Engineer: A phenylalanine near the start of a helix stands out on this target, a DUF4440 domain-containing protein from a Rhodospirillaceae bacterium.

The target sequence is MSLAVDASGFPAYWSSLVNERKGEAVLDLYDPEATLLPTFSPNITVGRFALNAYFEGLLSRDSLCVTLHEETVTVVQPAESTAVVSGYYDFAYEDAGKLLTYPSRFTFALDLKRSAPILHHHSSQIPGALS

Our 90-residue minibinder starts as GAADRRELQRLLAPLQPLVARMMRPGISEEELERLKEEAKAQVRKIVDFLRRSPDSPIPEKHLDDVMEDVEGASPRILRSMAATFADFLQ

Folding the sequences together gives this model.
């Protein structure tokens, strides 16, 4: 089953699934061999067990919200079905009643012909002050 | 409990060396397949232990994911699986 969303719209689609707490749908976007470098873990994450564990932890956070900065989305398409999509989004959630916000950068490497199109997802917090 | 955590740690200990061996450059297809079968057997022991444990930190649905992942797993999946088990212990 091919993904109906084009490369430029993919980060918004991903973000919407997270914000709607559709964990199984998020997991289904990742190829069985996909690598995730997640925002809130030091581990390179591969396979459904590891991905499910990560997203269950992420989605359990109070008031979790991903805010995509759509104007930052950049697509590099080296082949008809292959895209590298980069940009910025913020993760926010409540911890002990305090809202925490983590500005972040992402890259998705996609094979648009696959029903599980994510081959690689790098998500990193923007570094703090540079010394 | 503490006894269950110690037993899970003991069951996990062989997994990292197996993954390291599978990831060595130049490994033969025959040796890689043998190591994968050894790693799969070790994962089955871990899953069997966890399914019997009333205090398992890992939900049953995640154990189903483990068994699906391990079938035909690459060394990268097995490495990530081992790290994820370790995270549940902390």
């Amino acid at each position: 089953m091919s993904l109906a969303v084009d490369a430029s719209g993919f980060p918004a689609y991903w973000s919407s699934l997270v914000n709607e707490r559709k964990g199984e749908a998020v997991l289904d976007l990742y190829d069985p061999e996909a690598t995730l470098l997640p925002t809130f873990s030091p581990n390179i994450t591969v396979g459904r067990f590891a991905l499910n564990a990560y997203f269950e932890g992420l989605l359990s956070r109070d008031s979790l919200c991903v805010t995509l900065h759509e104007e930052t989305v950049t697509v590099v398409q080296p082949a008809e079905s292959t895209a590298v999509v980069s940009g910025y989004y913020d993760f926010a959630y409540e911890d002990a009643g305090k809202l925490l916000t983590y500005p972040s950068r992402f890259t998705f490497a996609l094979d648009l012909k696959r029903s599980a199109p994510i081959l690689h997802h790098h998500s990193s917090q923007i570094p703090g002050a540079l010394s | 409990g503490a006894a269950d955590r110690r037993e899970l740690q003991r069951l996990l200990a062989p997994l990292q060396p197996l993954v390291a061996r599978m990831m060595r450059p130049g490994i033969s297809e025959e040796e890689l397949e043998r190591l994968k079968e050894e790693a799969k057997a070790q994962v089955r022991k871990i899953v069997d232990f966890l399914r019997r444990s009333p205090d398992s930190p890992i939900p049953e649905k995640h154990l189903d994911d483990v068994m699906e992942d391990v079938e035909g797993a690459s060394p990268r999946i097995l490495r990530s699986m081992a790290a994820t088990f370790a995270d549940f212990l902390q």

Analyst: That is the target's Phe49, which the binder's third and fourth helices surround. All structures and outcomes here are computed, and would need confirming by experiment. Swaps are always in the binder, and the partners we name are the target's. Each candidate is compared with the template, the best design so far.

Engineer: Take asparagine in place of Asp69, which hydrogen-bonds to the backbone of Arg48 and Phe49, with glutamate in place of Ala83, which grazes Asn43. Is weaker binding predicted?

Analyst: Yes, weaker binding is predicted. Asn69 loses both bonds, while Glu83 only brushes the target. Backbone amides at a helix's start often favor a negative charge, though either swap could be responsible.

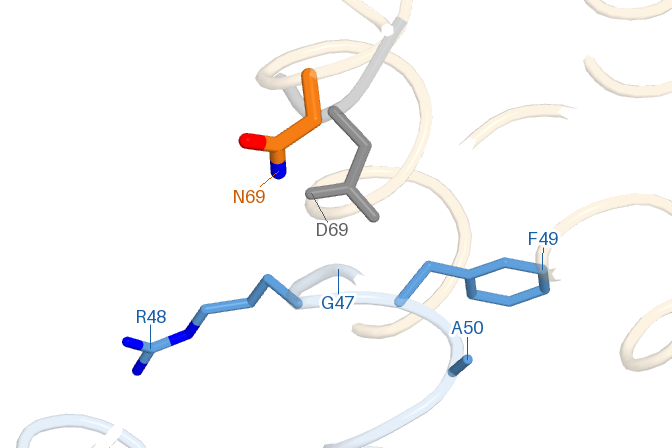
Asparagine in place of Asp69 near Arg48 and Phe49, with the old side chain gray, the new orange and target residues blue. These views use one predicted model apiece and draw its polar contacts as dashes; the text goes by what most predictions agree on, which may be fewer bonds.

Engineer: Is phenylalanine in place of Ile77, which rests on Glu33 and Val46, a stronger or weaker candidate?

Analyst: Weaker, in the model. The ring keeps both partners and adds Gly47, so contacts don't explain it.

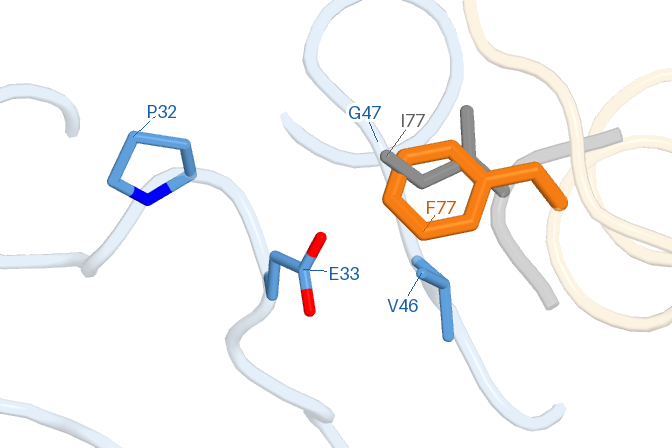
Phenylalanine in place of Ile77, near Glu33, Val46 and Gly47.

Engineer: Consider glutamate in place of Asp65 and aspartate in place of Val66. Both originals touch Phe49, and Asp65 also meets Arg48 and bonds to Asn52. A downgrade?

Analyst: Yes, a large predicted downgrade. Glu65 hardly reaches Asn52, and Asp66 presses a charge against Phe49, probably an unwelcome pairing.

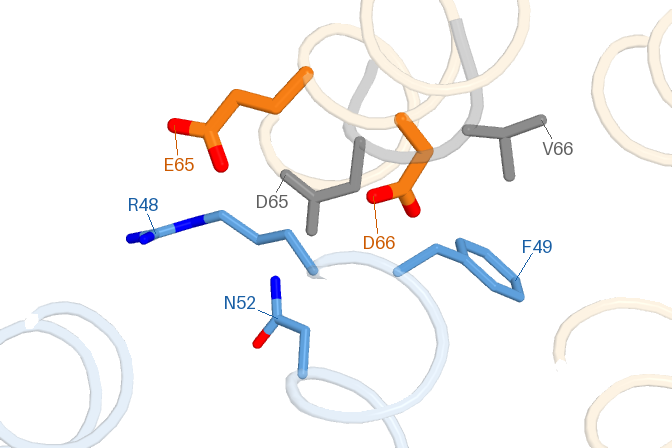
Glutamate and aspartate in place of Asp65 and Val66, near Arg48, Phe49 and Asn52.

Engineer: Tell me plainly whether it helps or harms to put arginine in place of Ile58, which skims Phe49, and histidine in place of Arg76, which salt-bridges Glu33.

Analyst: It harms predicted binding badly, and no reliable arrangement of the complex emerges. Losing the bridge may matter, but the swaps can't be separated.

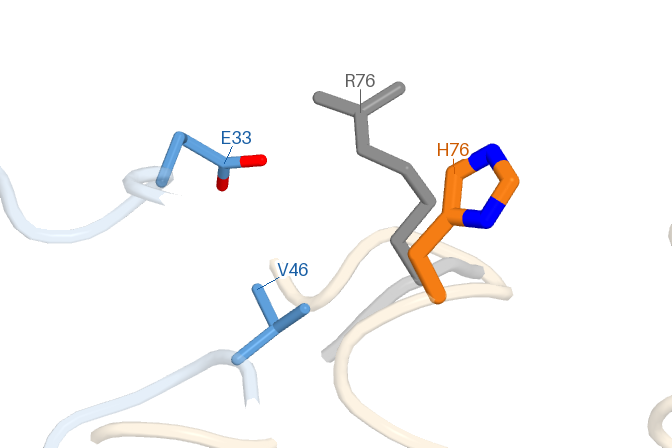
Histidine in place of Arg76, near Glu33 and Val46.

Engineer: Phe85 lies against Phe49. Would asparagine in its place loosen the modelled hold?

Analyst: Yes, the modelled hold loosens drastically, leaving no trustworthy placement. A small polar amide presumably can't replace the ring's nonpolar packing.

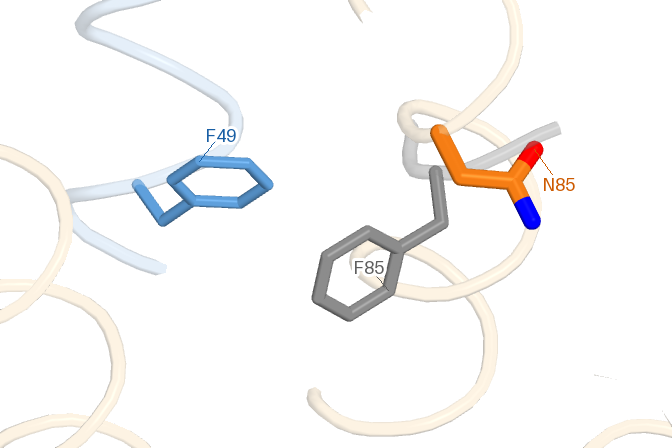
Asparagine in place of Phe85, near Phe49.

Engineer: Val66 also leans on Phe49. Is poorer binding expected with glycine in its place?

Analyst: No, better binding is predicted, and this becomes the template. Gly66 scarcely touches Phe49, while the binder's Lys61 trades Glu56 for Glu24 and its Arg76 gains a bond to Glu33's backbone. Removing bulk may let the helices settle differently.

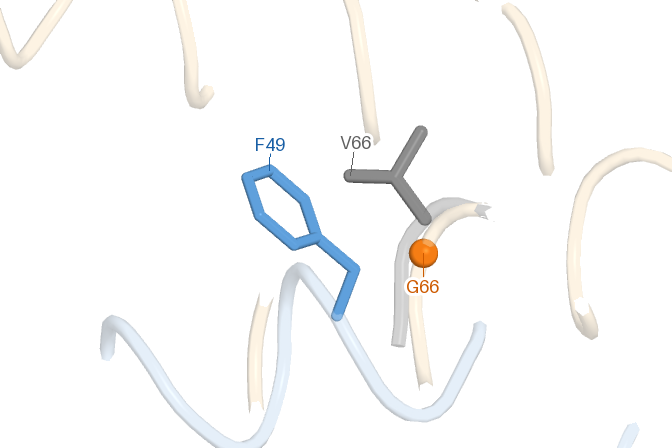
Glycine in place of Val66, near Phe49.

Engineer: Is serine in place of Asp69, with its backbone bonds to Arg48 and Phe49, stronger or weaker?

Analyst: Weaker, by prediction. Ser69 makes no lasting contact, probably because it is short and uncharged. This time the swap stands alone, so the loss traces to this position.

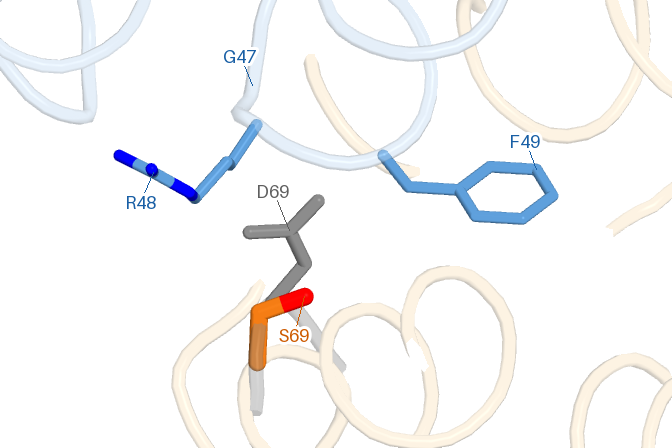
Serine in place of Asp69, near Gly47, Arg48 and Phe49.

Engineer: Ser80 sits on Val46 and bonds to its backbone. Is threonine in its place a downgrade?

Analyst: Yes, a severe computed one. Thr80 keeps the bond but packs on Thr45 instead, and the binder's Ser74 and Asp87 lose their bonds to Glu33 and Asn43. A branch so near the backbone may disturb the fit.

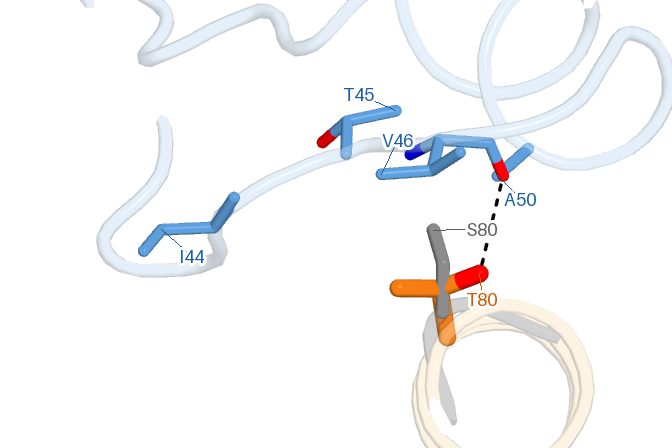
Threonine in place of Ser80, near Thr45 and Val46.

Engineer: Try lysine in place of Asp65, now paired with Arg48 and Asn52, and isoleucine in place of Phe85, against Phe49. Help or harm?

Analyst: Great harm is predicted. Lys65 bridges to Glu24 but brings positive charge beside Arg48. Ile85 still touches Phe49, though the binder's Phe88 no longer does. Repulsion and the missing ring are both plausible causes.

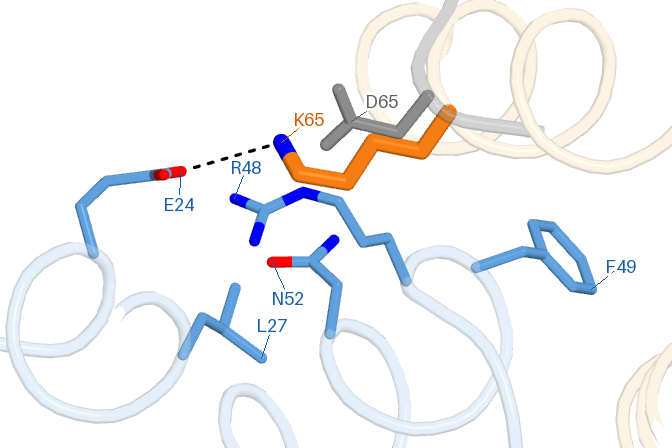
Lysine in place of Asp65, near Glu24, Arg48 and Asn52.

Engineer: Now isoleucine in place of Asp65, that partner of Arg48 and Asn52, and glutamate in place of Asp69, bonded to the backbone of Arg48 and Phe49. Does the predicted hold loosen?

Analyst: No, the predicted hold tightens, and both swaps join Gly66 in the template. Ile65 packs against Arg48, Phe49 and Asn52, while Glu69 preserves the backbone bonds. Nonpolar cover beside a retained acid seems to suit this patch, though neither swap can take sole credit.

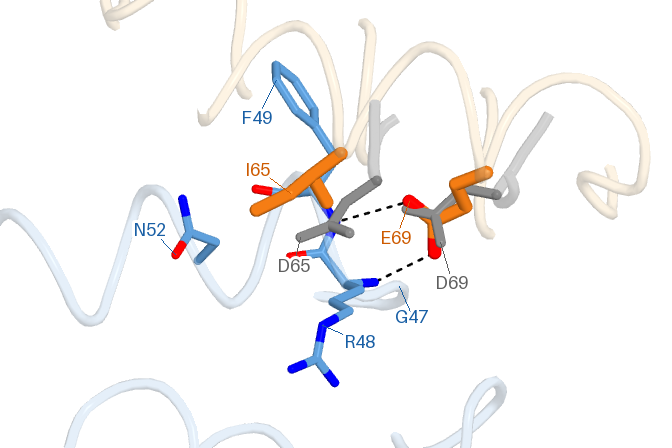
Isoleucine and glutamate in place of Asp65 and Asp69, near Arg48, Phe49 and Asn52.

Engineer: Is weaker binding expected with glutamine in place of Glu69, which holds those backbone bonds, and leucine in place of Phe85, on Phe49?

Analyst: Yes, far weaker binding is predicted. Gln69 keeps the bond to Phe49 but loses Arg48, and Leu85 still meets Phe49. The charge and the ring vanish together, so either could be the cause.

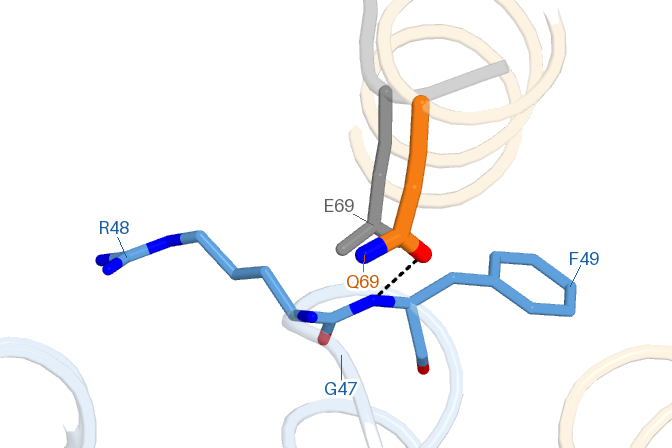
Glutamine in place of Glu69, near Gly47, Arg48 and Phe49.

Engineer: Lys61 now has no regular partner. Is histidine in its place stronger or weaker?

Analyst: Neither; it seems equivalent in the model, so the template stays. His61 finds no partner either, suggesting this position contributes little here.

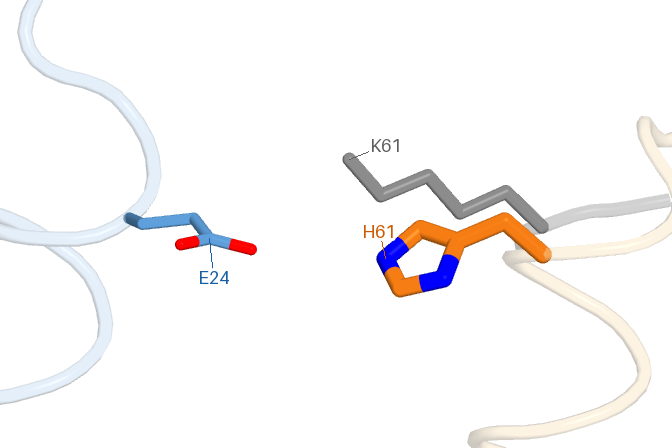
Histidine in place of Lys61, with the target's Glu24.

Engineer: Is methionine in place of Ser80, bonded to Val46's backbone, a downgrade?

Analyst: No, essentially a lateral move in the predictions, and we keep serine. Met80 gives up the bond but lies across Thr45, Val46 and Ala50. That packing may compensate, and an unbranched, flexible chain may fit where threonine struggles.

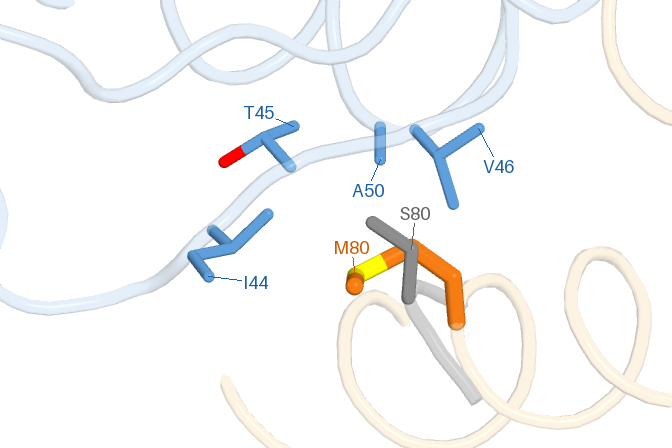
Methionine in place of Ser80, near Thr45, Val46 and Ala50.

Engineer: Thr84 touches Phe49. Does proline in its place help or harm?

Analyst: It harms computed binding greatly. Pro84 adds Ala50 and Ala53 as partners, but the binder's Asp87 loses Asn43. Proline lacks the amide hydrogen a helix needs, so it likely distorts the fourth helix.

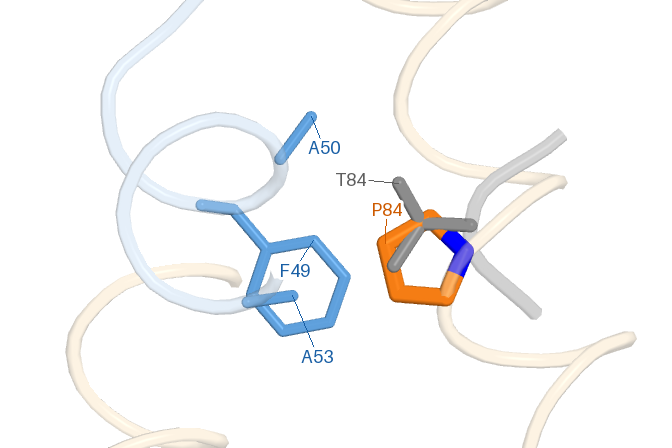
Proline in place of Thr84, near Phe49, Ala50 and Ala53.

Engineer: Would tryptophan in place of Thr84, at that same Phe49 contact, loosen the computed hold?

Analyst: Yes, it loosens in the model. Trp84 reaches Phe49 and Ala53, but the binder's His62 loses its Asn52 bond and its Glu56 contact. The large ring may crowd its neighbors.

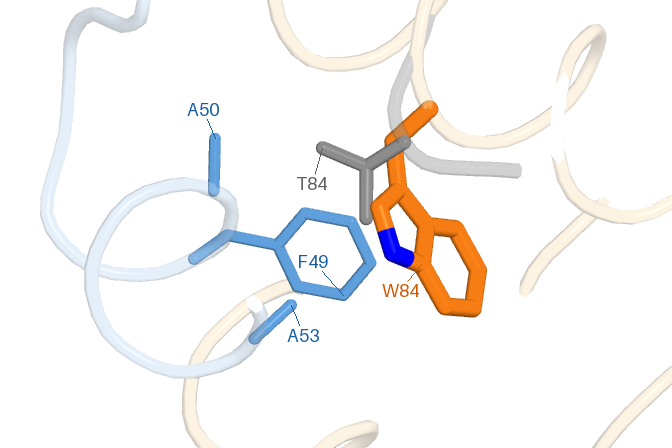
Tryptophan in place of Thr84, near Phe49 and Ala53.

Engineer: Take histidine in place of Ile77, on Val46 and Gly47, and glutamate in place of Met81, on Phe49. Is worse binding predicted?

Analyst: Yes, much worse binding is expected. His77 bonds to Pro32's backbone but leaves Gly47, and Glu81 sets a charge against Phe49. Both make nonpolar contacts polar, which is probably costly.

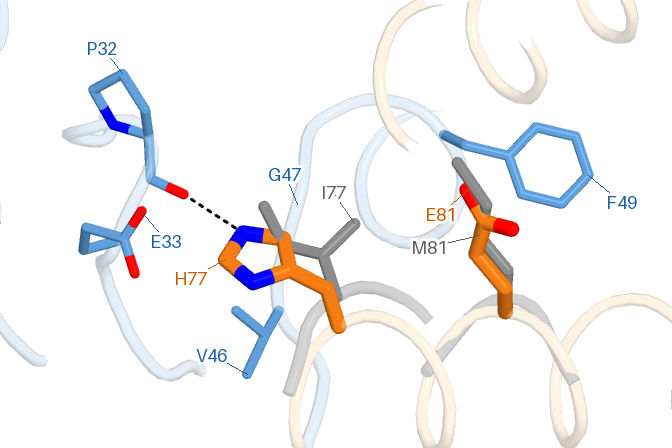
Histidine and glutamate in place of Ile77 and Met81, near Pro32, Val46 and Phe49.

Engineer: What about serine in place of Ala83, which grazes Asn43, with histidine in place of Phe85, on Phe49? Stronger or weaker?

Analyst: Weaker, the predictions say. Ser83 settles against Asn43, but His85 has no stable partner and the binder shifts, bringing its Arg5 to Gly57 and Ser60. A polar ring may be a poor substitute for phenylalanine, though the paired swap leaves that uncertain.

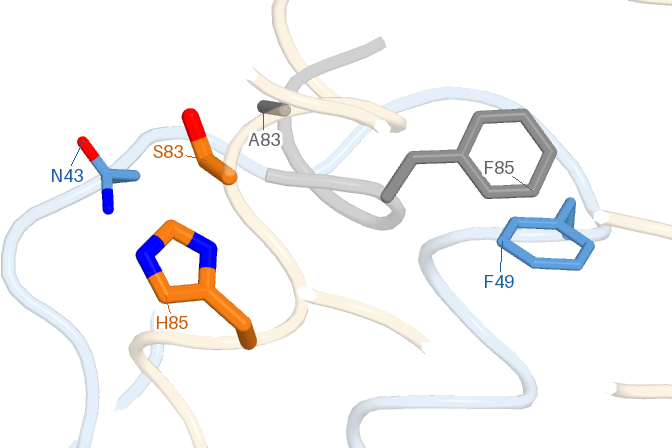
Serine and histidine in place of Ala83 and Phe85, near Asn43 and Phe49.

Engineer: Which design comes out best?

Analyst: The template with Ile65, Gly66 and Glu69, which is predicted to bind better than the start through a confidently modelled interface.

Its sequence is GAADRRELQRLLAPLQPLVARMMRPGISEEELERLKEEAKAQVRKIVDFLRRSPDSPIPEKHLDIGMEEVEGASPRILRSMAATFADFLQ

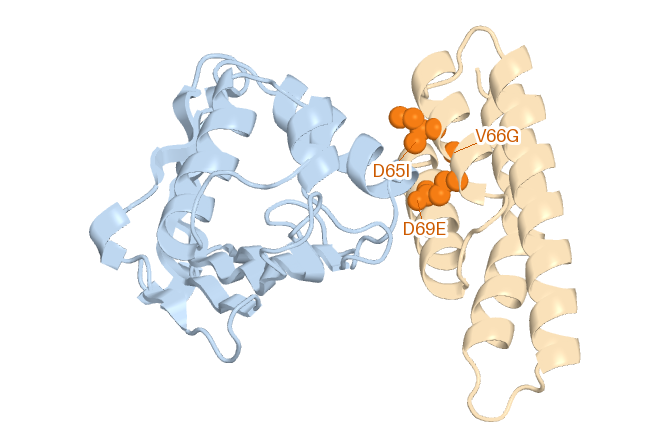
The whole final complex, with the target pale blue, the binder pale orange and side chains that differ from the start as orange spheres.

Engineer: So what does this target want from a binder?

Analyst: The predictions favor a largely nonpolar pocket for the target's Phe49, built from the binder's Ile65, Met81, Thr84 and especially Phe85, with glycine rather than valine at 66. They favor an acid at 69 for the backbone of the target's Arg48 and Phe49, isoleucine at 77 over its Val46, and serine or methionine at 80. Around the edge, the binder's Ser74 and Arg76 meet Glu33, His62 meets Asn52, and Asp87 meets Asn43, though none of these is swapped alone.

In the binder, they disfavor removing the acid at 69 or the phenylalanine at 85, and introducing phenylalanine at 77, threonine at 80, or proline or tryptophan at 84. On the less certain evidence of paired swaps, they also argue against charges pressed onto the target's Phe49 ring or a lysine beside its Arg48.